# A nanobody against a helix-turn-helix protein

The surface this nanobody covers on its target, an HTH cro/C1-type domain-containing protein, runs from a largely hydrophobic N-terminal helix, across the face of a longer helix, to a polar turn bordered by charged residues.

Target sequence: MTNERSTSVWDALFDSPEEAENLRLRAKLMRVLTKMVRCWDLPQKDAARRLHLTQPRLSDLLNGKIDKFSLDALVNILAHTDLEVDFTVKKKSA

Starting nanobody: EVQLVESGGGLVQAGGSLRLSCVASGIALYNHMMAWYRQPPGNERDWVATILRTKTLYADSVKGRFTVSRDNAKNTLYLQMNSLEPEDTATYYCWDMLFQIWGQGTLVTVSS

Modelled complex:
Amino acid sequence: MTNERSTSVWDALFDSPEEAENLRLRAKLMRVLTKMVRCWDLPQKDAARRLHLTQPRLSDLLNGKIDKFSLDALVNILAHTDLEVDFTVKKKSA
Amino acid sequence: EVQLVESGGGLVQAGGSLRLSCVASGIALYNHMMAWYRQPPGNERDWVATILRTKTLYADSVKGRFTVSRDNAKNTLYLQMNSLEPEDTATYYCWDMLFQIWGQGTLVTVSS
């Protein structure tokens, strides 16, 4: 990416900085959950039961239907796993 | 298994057109941030275009000639390339930001 200013290009893609940051966090949590579920290699019925989800809800997660999951929903799903959410708030790069 | 598979590359004369496809399996591309990159022979991978929902951005070198689009029903990302130049010769890759996965690439060769 020659001469691209990543922050300004990213801002042009989003309607608001709130949307951009929220999407980044949701994408991270969905990747973690999807990777974990695929590693379990369980029938979707059993994986859904472990996560306390219906099978259609799990299917939405695995298919990456990010607009159907709020940040709160993803955190709640993680609570049924052995994973712990921990994050650091830092200043954005100038 | 989650995969992105590019196709539609080939040999084309300068001034010609090609449409590349990136078909996803194992995920729905619905509203994902997706991008096209290209890697010229012996060079680094360069950004070409990005799509997020309905918004698009293009590298200056391709603006006005290339158009990125998405067909959610076919789970496919497209790159329409017009007015091709020899400098557009590269392996073209699609990329999904959500799952941070790359396709295998499709080679485009533009001859003068």

All structures here are computed, and every effect on binding reflects how a model judges the interface, with nothing measured. Residues are numbered sequentially along each chain, without an antibody numbering scheme. Replacements are always in the nanobody, and each mutant is compared with the working design, the best so far.

## Contacts across the three CDRs

Are Ile27Val, Arg53Phe and Leu98Thr harmful or helpful to the complex? Ile27 grazes target Asn63, Arg53 forms salt bridges with target Glu19 and Asp67, and Leu98 rests on target Ala27 and Gly64.

Prediction: Harmful. The mutant has no reliable pose. Losing both charge pairing and hydrophobic bulk may be responsible, though the effects cannot be separated.

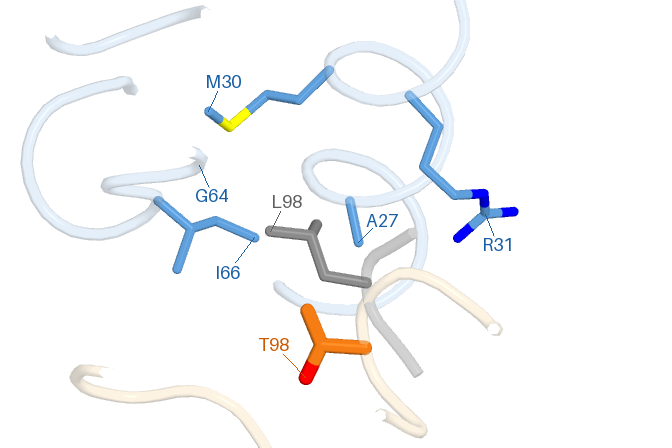
Leu98Thr near target Ala27, Arg31 and Gly64, with the old side chain gray, the new one orange and target residues blue. Here and below, any dashes link polar atoms that lie close in one sampled model; the text follows the consensus of the predictions, so the two can differ.

Should Tyr30His, Thr50Gln and Phe99Ser go into affinity maturation? Tyr30 has no stable contact, Thr50 touches target Leu13, and Phe99 lies against target Thr34 and Gly64.

Prediction: No; they seem to undermine binding severely. The model cannot place this mutant with confidence, perhaps because serine gives up packing or glutamine sits poorly against a leucine.

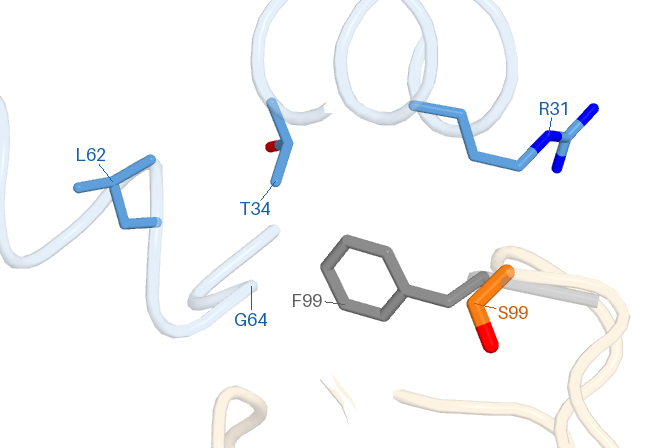
Phe99Ser, laid onto the earlier design's pose, near target Arg31, Thr34 and Gly64.

Is Met97Asn tolerated without loss of predicted affinity? This CDR3 methionine leans on target Trp10.

Prediction: Yes, and affinity even improves, so this becomes the working design. Asn97 makes a backbone hydrogen bond to target Arg31, and nanobody Met33 gains target Phe14. Packing on Trp10 from position 97 seems dispensable, and the change may let neighboring residues settle better.

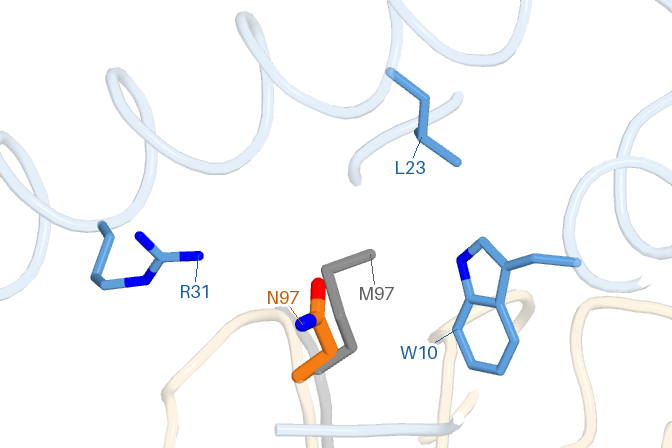
Met97Asn with target Trp10, Leu23 and Arg31.

## CDR2 and the target's N-terminal patch

How is binding affected by Lys55Asn? Lys55 lies across target Leu13 and forms a salt bridge with target Asp15.

Prediction: Negatively. Asn55 still touches Leu13 and hydrogen-bonds to its backbone, but the salt bridge disappears and nearby packing rearranges. A short, neutral amide probably cannot replace the long cationic side chain.

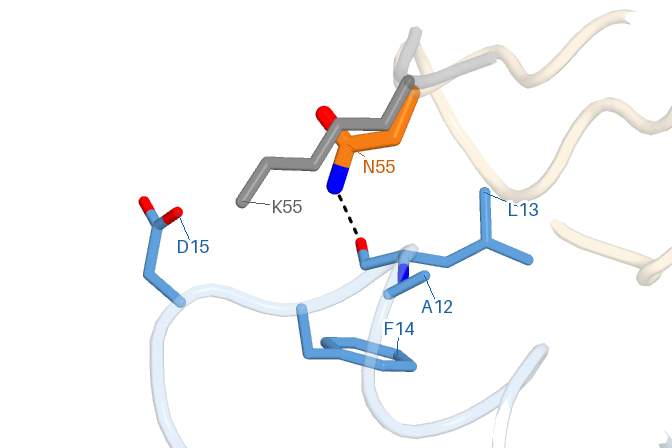
Lys55Asn beside target Leu13, Phe14 and Asp15.

Is Arg53Ile harmful or helpful? Arg53 pairs with target Glu19 and Asp67, although the like charge of target Arg26 is close.

Prediction: Very harmful. No dependable pose remains. Isoleucine can pair with neither carboxylate, which suggests that those attractions far outweigh any repulsion from Arg26.

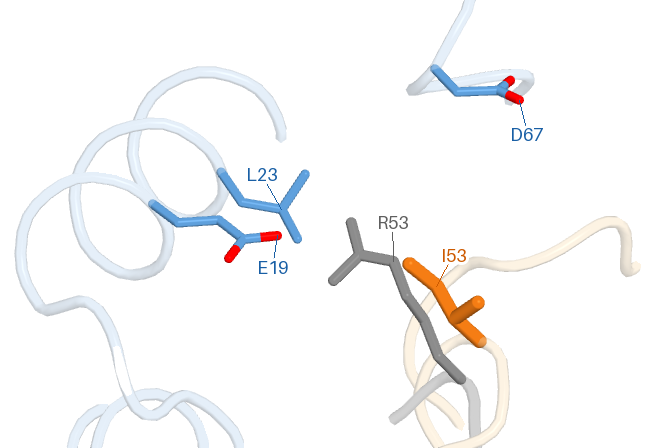
Arg53Ile with target Glu19, Leu23 and Asp67.

Do Gly26Asn and Thr50Ser belong in affinity maturation? Gly26 skims target Arg38, Leu62 and Asn63, while Thr50 now contacts target Trp10 and Leu13.

Prediction: No; they seem to weaken binding. Asn26 remains peripheral, and Ser50 only brushes target Val9 and Leu13. Threonine's methyl group may help fill this hydrophobic patch, though the glycine replacement could also contribute.

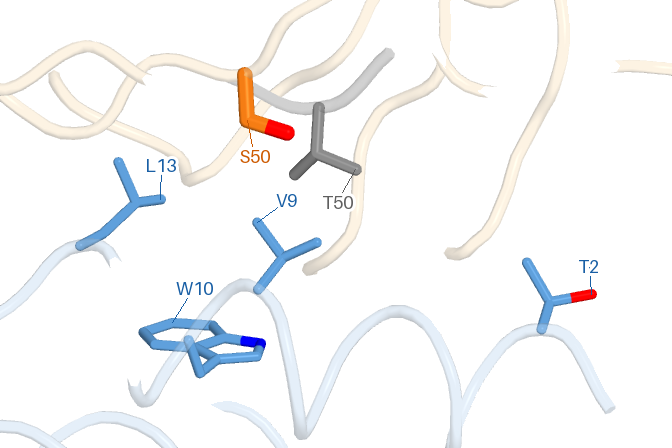
Thr50Ser near target Val9, Trp10 and Leu13.

Does predicted affinity survive Leu52Ile? Leu52 nestles among target Leu13, Phe14 and Leu23.

Prediction: No, affinity is lost. Ile52 reaches the same three residues, but nanobody Met33 loses target Phe14, and nanobody Leu57 loses target Val9 and Leu13. Branching next to the backbone may disturb the neighbors' fit.

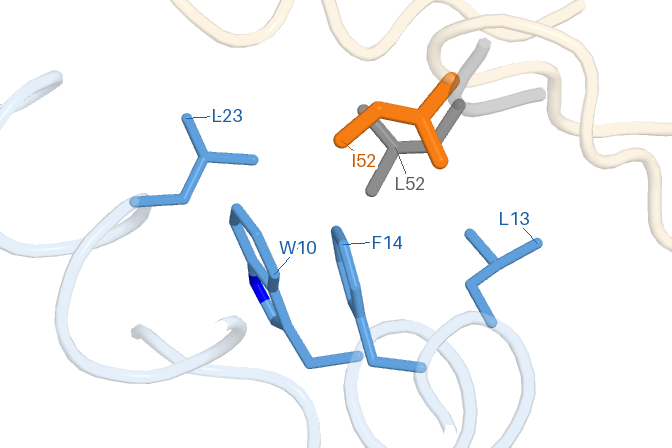
Leu52Ile among target Leu13, Phe14 and Leu23.

What do Leu52Val, Arg53Gln and Tyr58Ile do to binding? The first two positions hold the hydrophobic cluster and salt bridges just described, while Tyr58 has no lasting target contact.

Prediction: They weaken it greatly. The mutant finds no convincing pose. Valine is smaller and branches like isoleucine, and glutamine lacks arginine's charge, so either could contribute.

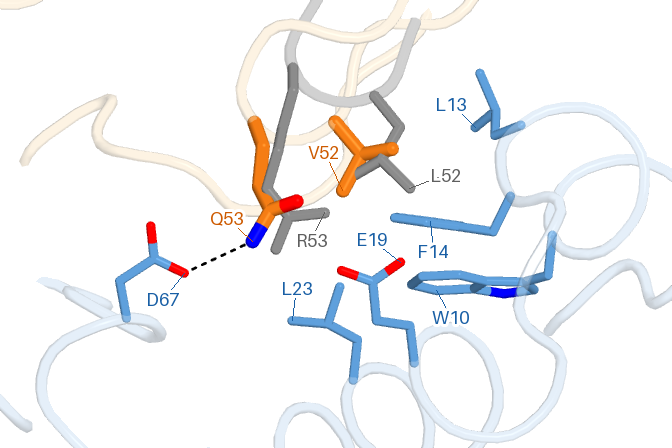
Leu52Val and Arg53Gln near target Leu13, Phe14, Glu19 and Asp67.

## The long helix and the flanking surfaces

Do Tyr58Lys and Asn97Lys harm or help the complex? Tyr58 is out of steady contact, and Asn97 bonds through its backbone to target Arg31.

Prediction: They harm it. Lys58 finds no partner, Lys97 trades the hydrogen bond for packing on target Trp10, and the pose shifts. Added positive charge near Arg31 is a possible cause.

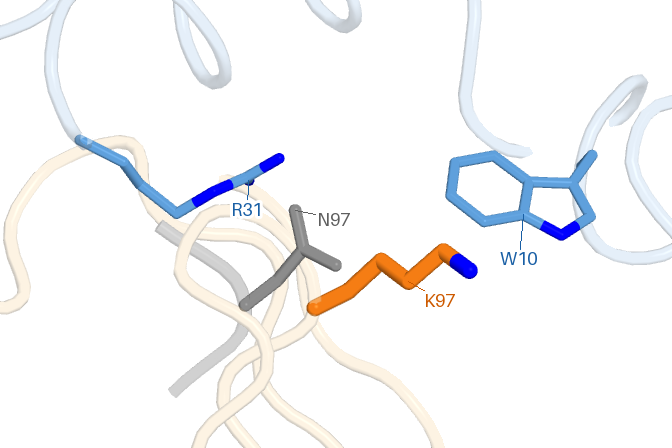
Asn97Lys with target Trp10 and Arg31.

Should Lys55Arg, Leu57Met and Leu98Tyr be taken into affinity maturation? Lys55 pairs with target Asp15, Leu57 covers target Val9, Trp10 and Leu13, and Leu98 touches target Ala27, Met30 and Gly64.

Prediction: No; they seem to undermine binding. Arg55 keeps the salt bridge and adds a bond to target Phe14's backbone, but Met57 loses Val9. Tyr98 swaps Met30 and Gly64 for target Leu23 and Ile66. These contacts identify no clear culprit.

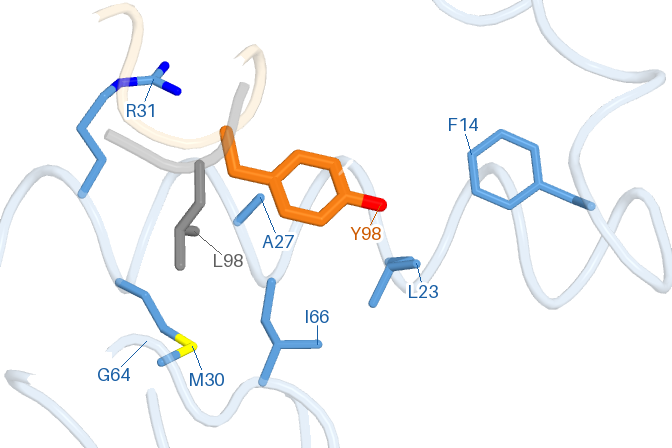
Leu98Tyr near target Leu23, Ala27, Met30 and Ile66.

Are Asn31Gly and Leu52Tyr tolerated without loss of predicted affinity? Asn31 hydrogen-bonds to target Asp67, and Leu52 sits among target Leu13, Phe14 and Leu23.

Prediction: Yes, and affinity improves, so both are carried forward. Tyr52 keeps all three partners, Gly31 only grazes Asp67, and nanobody Ala28 gains target Lys65. The ring may fill the cluster better, or glycine may let CDR1 adjust.

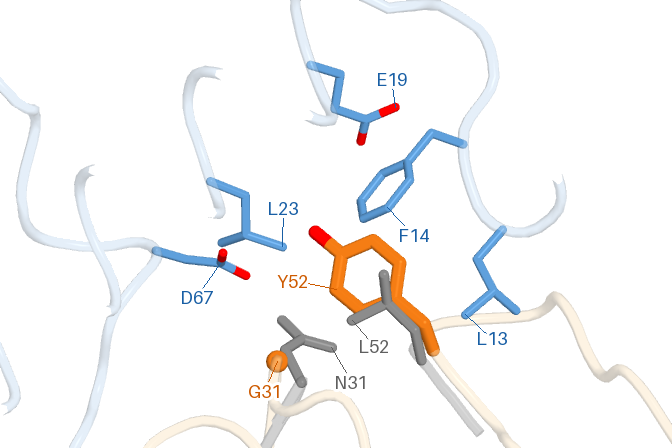
Leu52Tyr and Asn31Gly with target Leu13, Phe14, Leu23 and Asp67.

How does binding respond to Tyr52Leu and Leu98Ile? Tyr52 occupies that cluster, while Leu98 contacts target Ala27, Met30, Gly64 and Ile66.

Prediction: Negatively. Leu52 retains the same partners, and Ile98 loses Gly64 and Ile66. The result fits a preference for tyrosine at position 52, without isolating it.

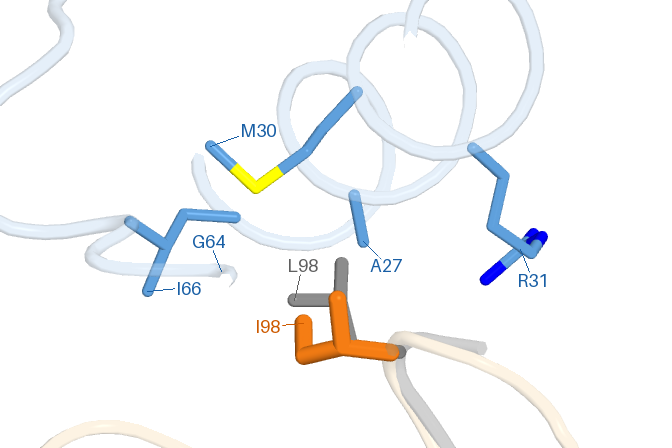
Leu98Ile near target Ala27, Met30, Gly64 and Ile66.

Are Asn97Glu and Gln100Val harmful or helpful? Both original residues meet target Arg31, Asn97 through its backbone and Gln100 by packing.

Prediction: Neither; roughly neutral, and the working design stays. Glu97 packs against and hydrogen-bonds to target Trp10, while Val100 scarcely reaches Arg31. Gains and losses may cancel.

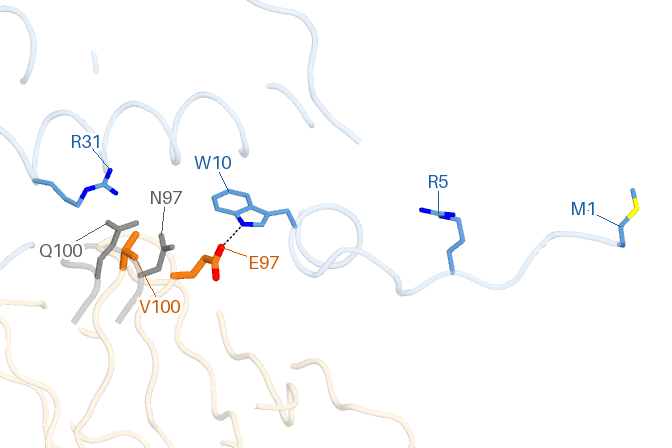
Asn97Glu and Gln100Val near target Trp10 and Arg31.

Should Phe99Met go into affinity maturation? Phe99 lies against target Thr34, Asn63 and Gly64.

Prediction: Optional; binding seems unaffected, and the replacement is not kept. Met99 moves onto target Met30 and Arg31, and nanobody Asn97 loses its backbone bond. A flexible hydrophobic chain can apparently stand in for the ring.

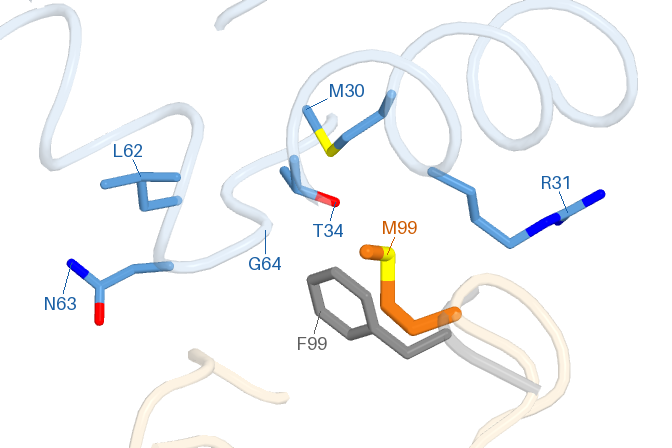
Phe99Met with target Met30, Arg31, Thr34 and Gly64.

Can Ala28Asp, Leu98Ile and Phe99Met be made without losing predicted affinity? Ala28 touches target Lys65 and shares a backbone hydrogen bond with target Asn63. Leu98 and Phe99 span the long helix and the turn at target Gly64.

Prediction: Yes, and affinity rises, so all three join the working design. Asp28 keeps alanine's contacts, Ile98 rests on target Leu23 and Ala27, and Met99 on target Met30 and Thr34. Aspartate may complement Lys65, although no salt bridge appears, or the two CDR3 replacements may fit better together.

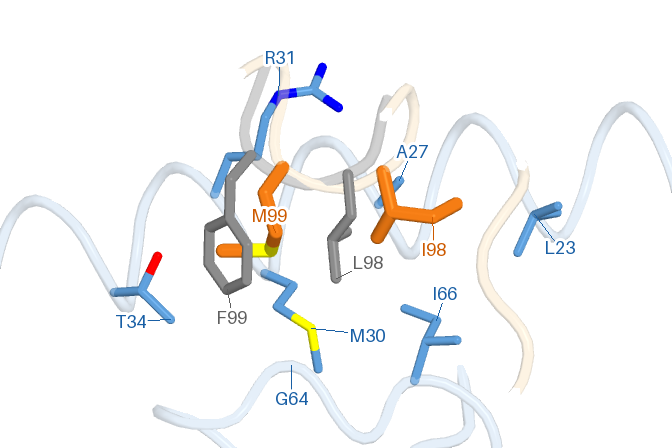
Leu98Ile and Phe99Met near target Leu23, Ala27, Met30 and Thr34.

## Around the aromatic cluster

How is binding affected by Arg53Ile and Leu57Phe? Arg53 now forms its salt bridge with target Asp67 alone, and Leu57 touches target Val9.

Prediction: Very negatively. Ile53 has no stable partner, and Phe57 moves to target Ala12. Arg53Ile was very damaging by itself earlier, so the missing charge is the likelier cause.

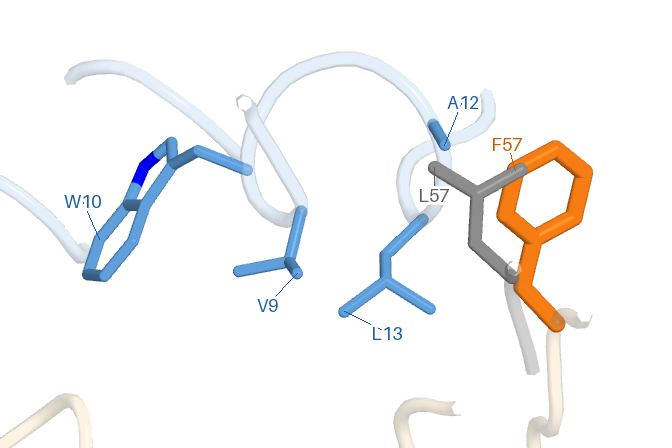
Leu57Phe near target Val9, Ala12 and Leu13.

Are Ile27Asp, Asp28Ala and Tyr52Asp harmful or helpful? Ile27 and Asp28 meet target Asn63 and Lys65. Tyr52 fills the cluster around target Phe14 and now hydrogen-bonds to target Glu19.

Prediction: Severely harmful. The nanobody can no longer be placed reliably. A carboxylate among hydrophobic residues and next to Glu19 is a plausible cause, though both CDR1 replacements may add to it.

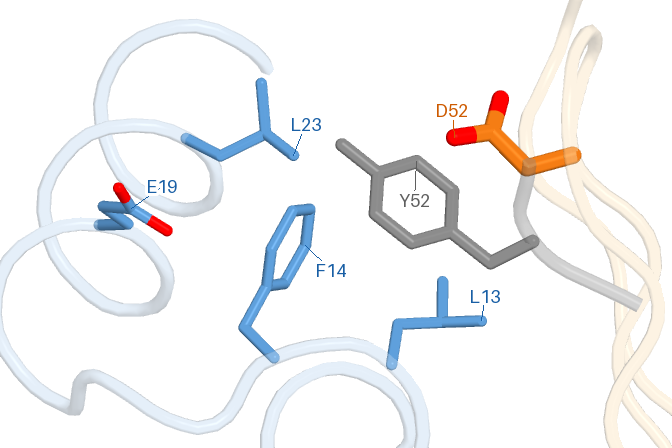
Tyr52Asp with target Leu13, Phe14, Glu19 and Leu23.

Should Tyr30Ser, Met33Ile and Leu57Ile enter affinity maturation? Tyr30 brushes target Asp67, Met33 contacts target Trp10, Leu13 and Phe14, and Leu57 touches target Val9.

Prediction: Yes; they seem to boost binding, and all are kept. Ser30 has no steady contact, Ile33 exchanges Leu13 for target Leu23, and Ile57 covers both Val9 and Leu13. The isoleucines may share this patch more snugly, but no single replacement can take the credit.

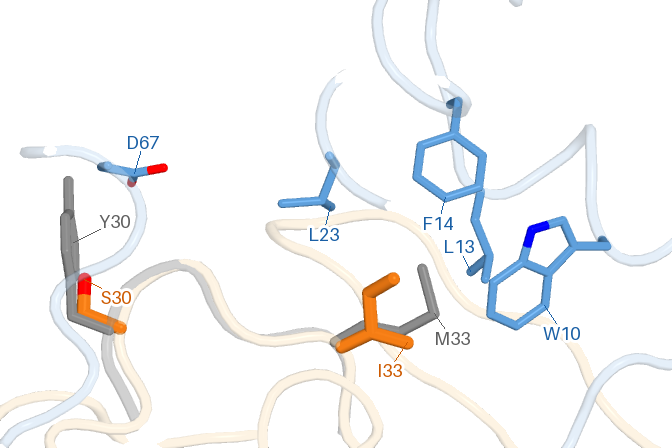
Met33Ile and Tyr30Ser near target Trp10, Phe14, Leu23 and Asp67.

## What this target wants from a binder

That last mutant is the best overall, with a confidently modelled interface and much better predicted binding than the starting nanobody.

Final nanobody: EVQLVESGGGLVQAGGSLRLSCVASGIDLSGHIMAWYRQPPGNERDWVATIYRTKTIYADSVKGRFTVSRDNAKNTLYLQMNSLEPEDTATYYCWDNIMQIWGQGTLVTVSS

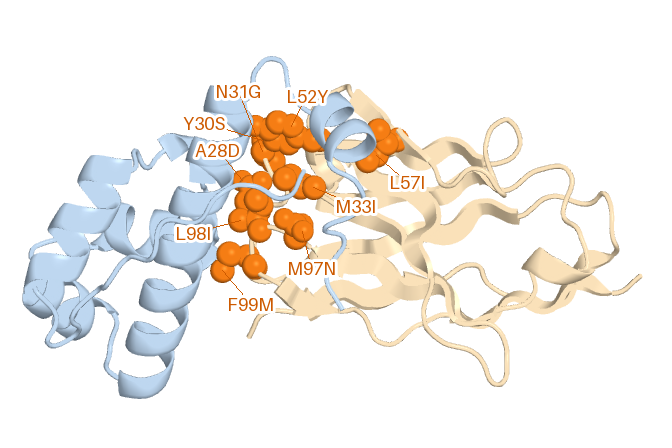
The final complex, target pale blue and nanobody pale orange, with side chains that differ from the start shown as orange spheres.

The predictions favor close hydrophobic cover over target Val9, Trp10, Leu13, Phe14 and Leu23. Nanobody Ile33, Thr50, Tyr52 and Ile57 supply it, with the tyrosine's hydroxyl also reaching target Glu19. Beside this patch they favor two positive charges: nanobody Arg53 for target Asp67, and nanobody Lys55 for target Asp15.

Along the target's long helix, the predictions favor hydrophobic side chains at nanobody positions 98 and 99, with the backbone of 98 bonded to target Arg31, and asparagine over methionine at 97. At the turn, nanobody Asp28 and His32 hydrogen-bond to the backbone of target Asn63 and Gly64.

The clearest things to avoid are removing the charge at nanobody position 53 or 55 and putting isoleucine at 52. Valine or aspartate at 52, serine or glutamine at 50, and small polar residues at 98 or 99 also look unfavorable, though each appears only alongside other replacements.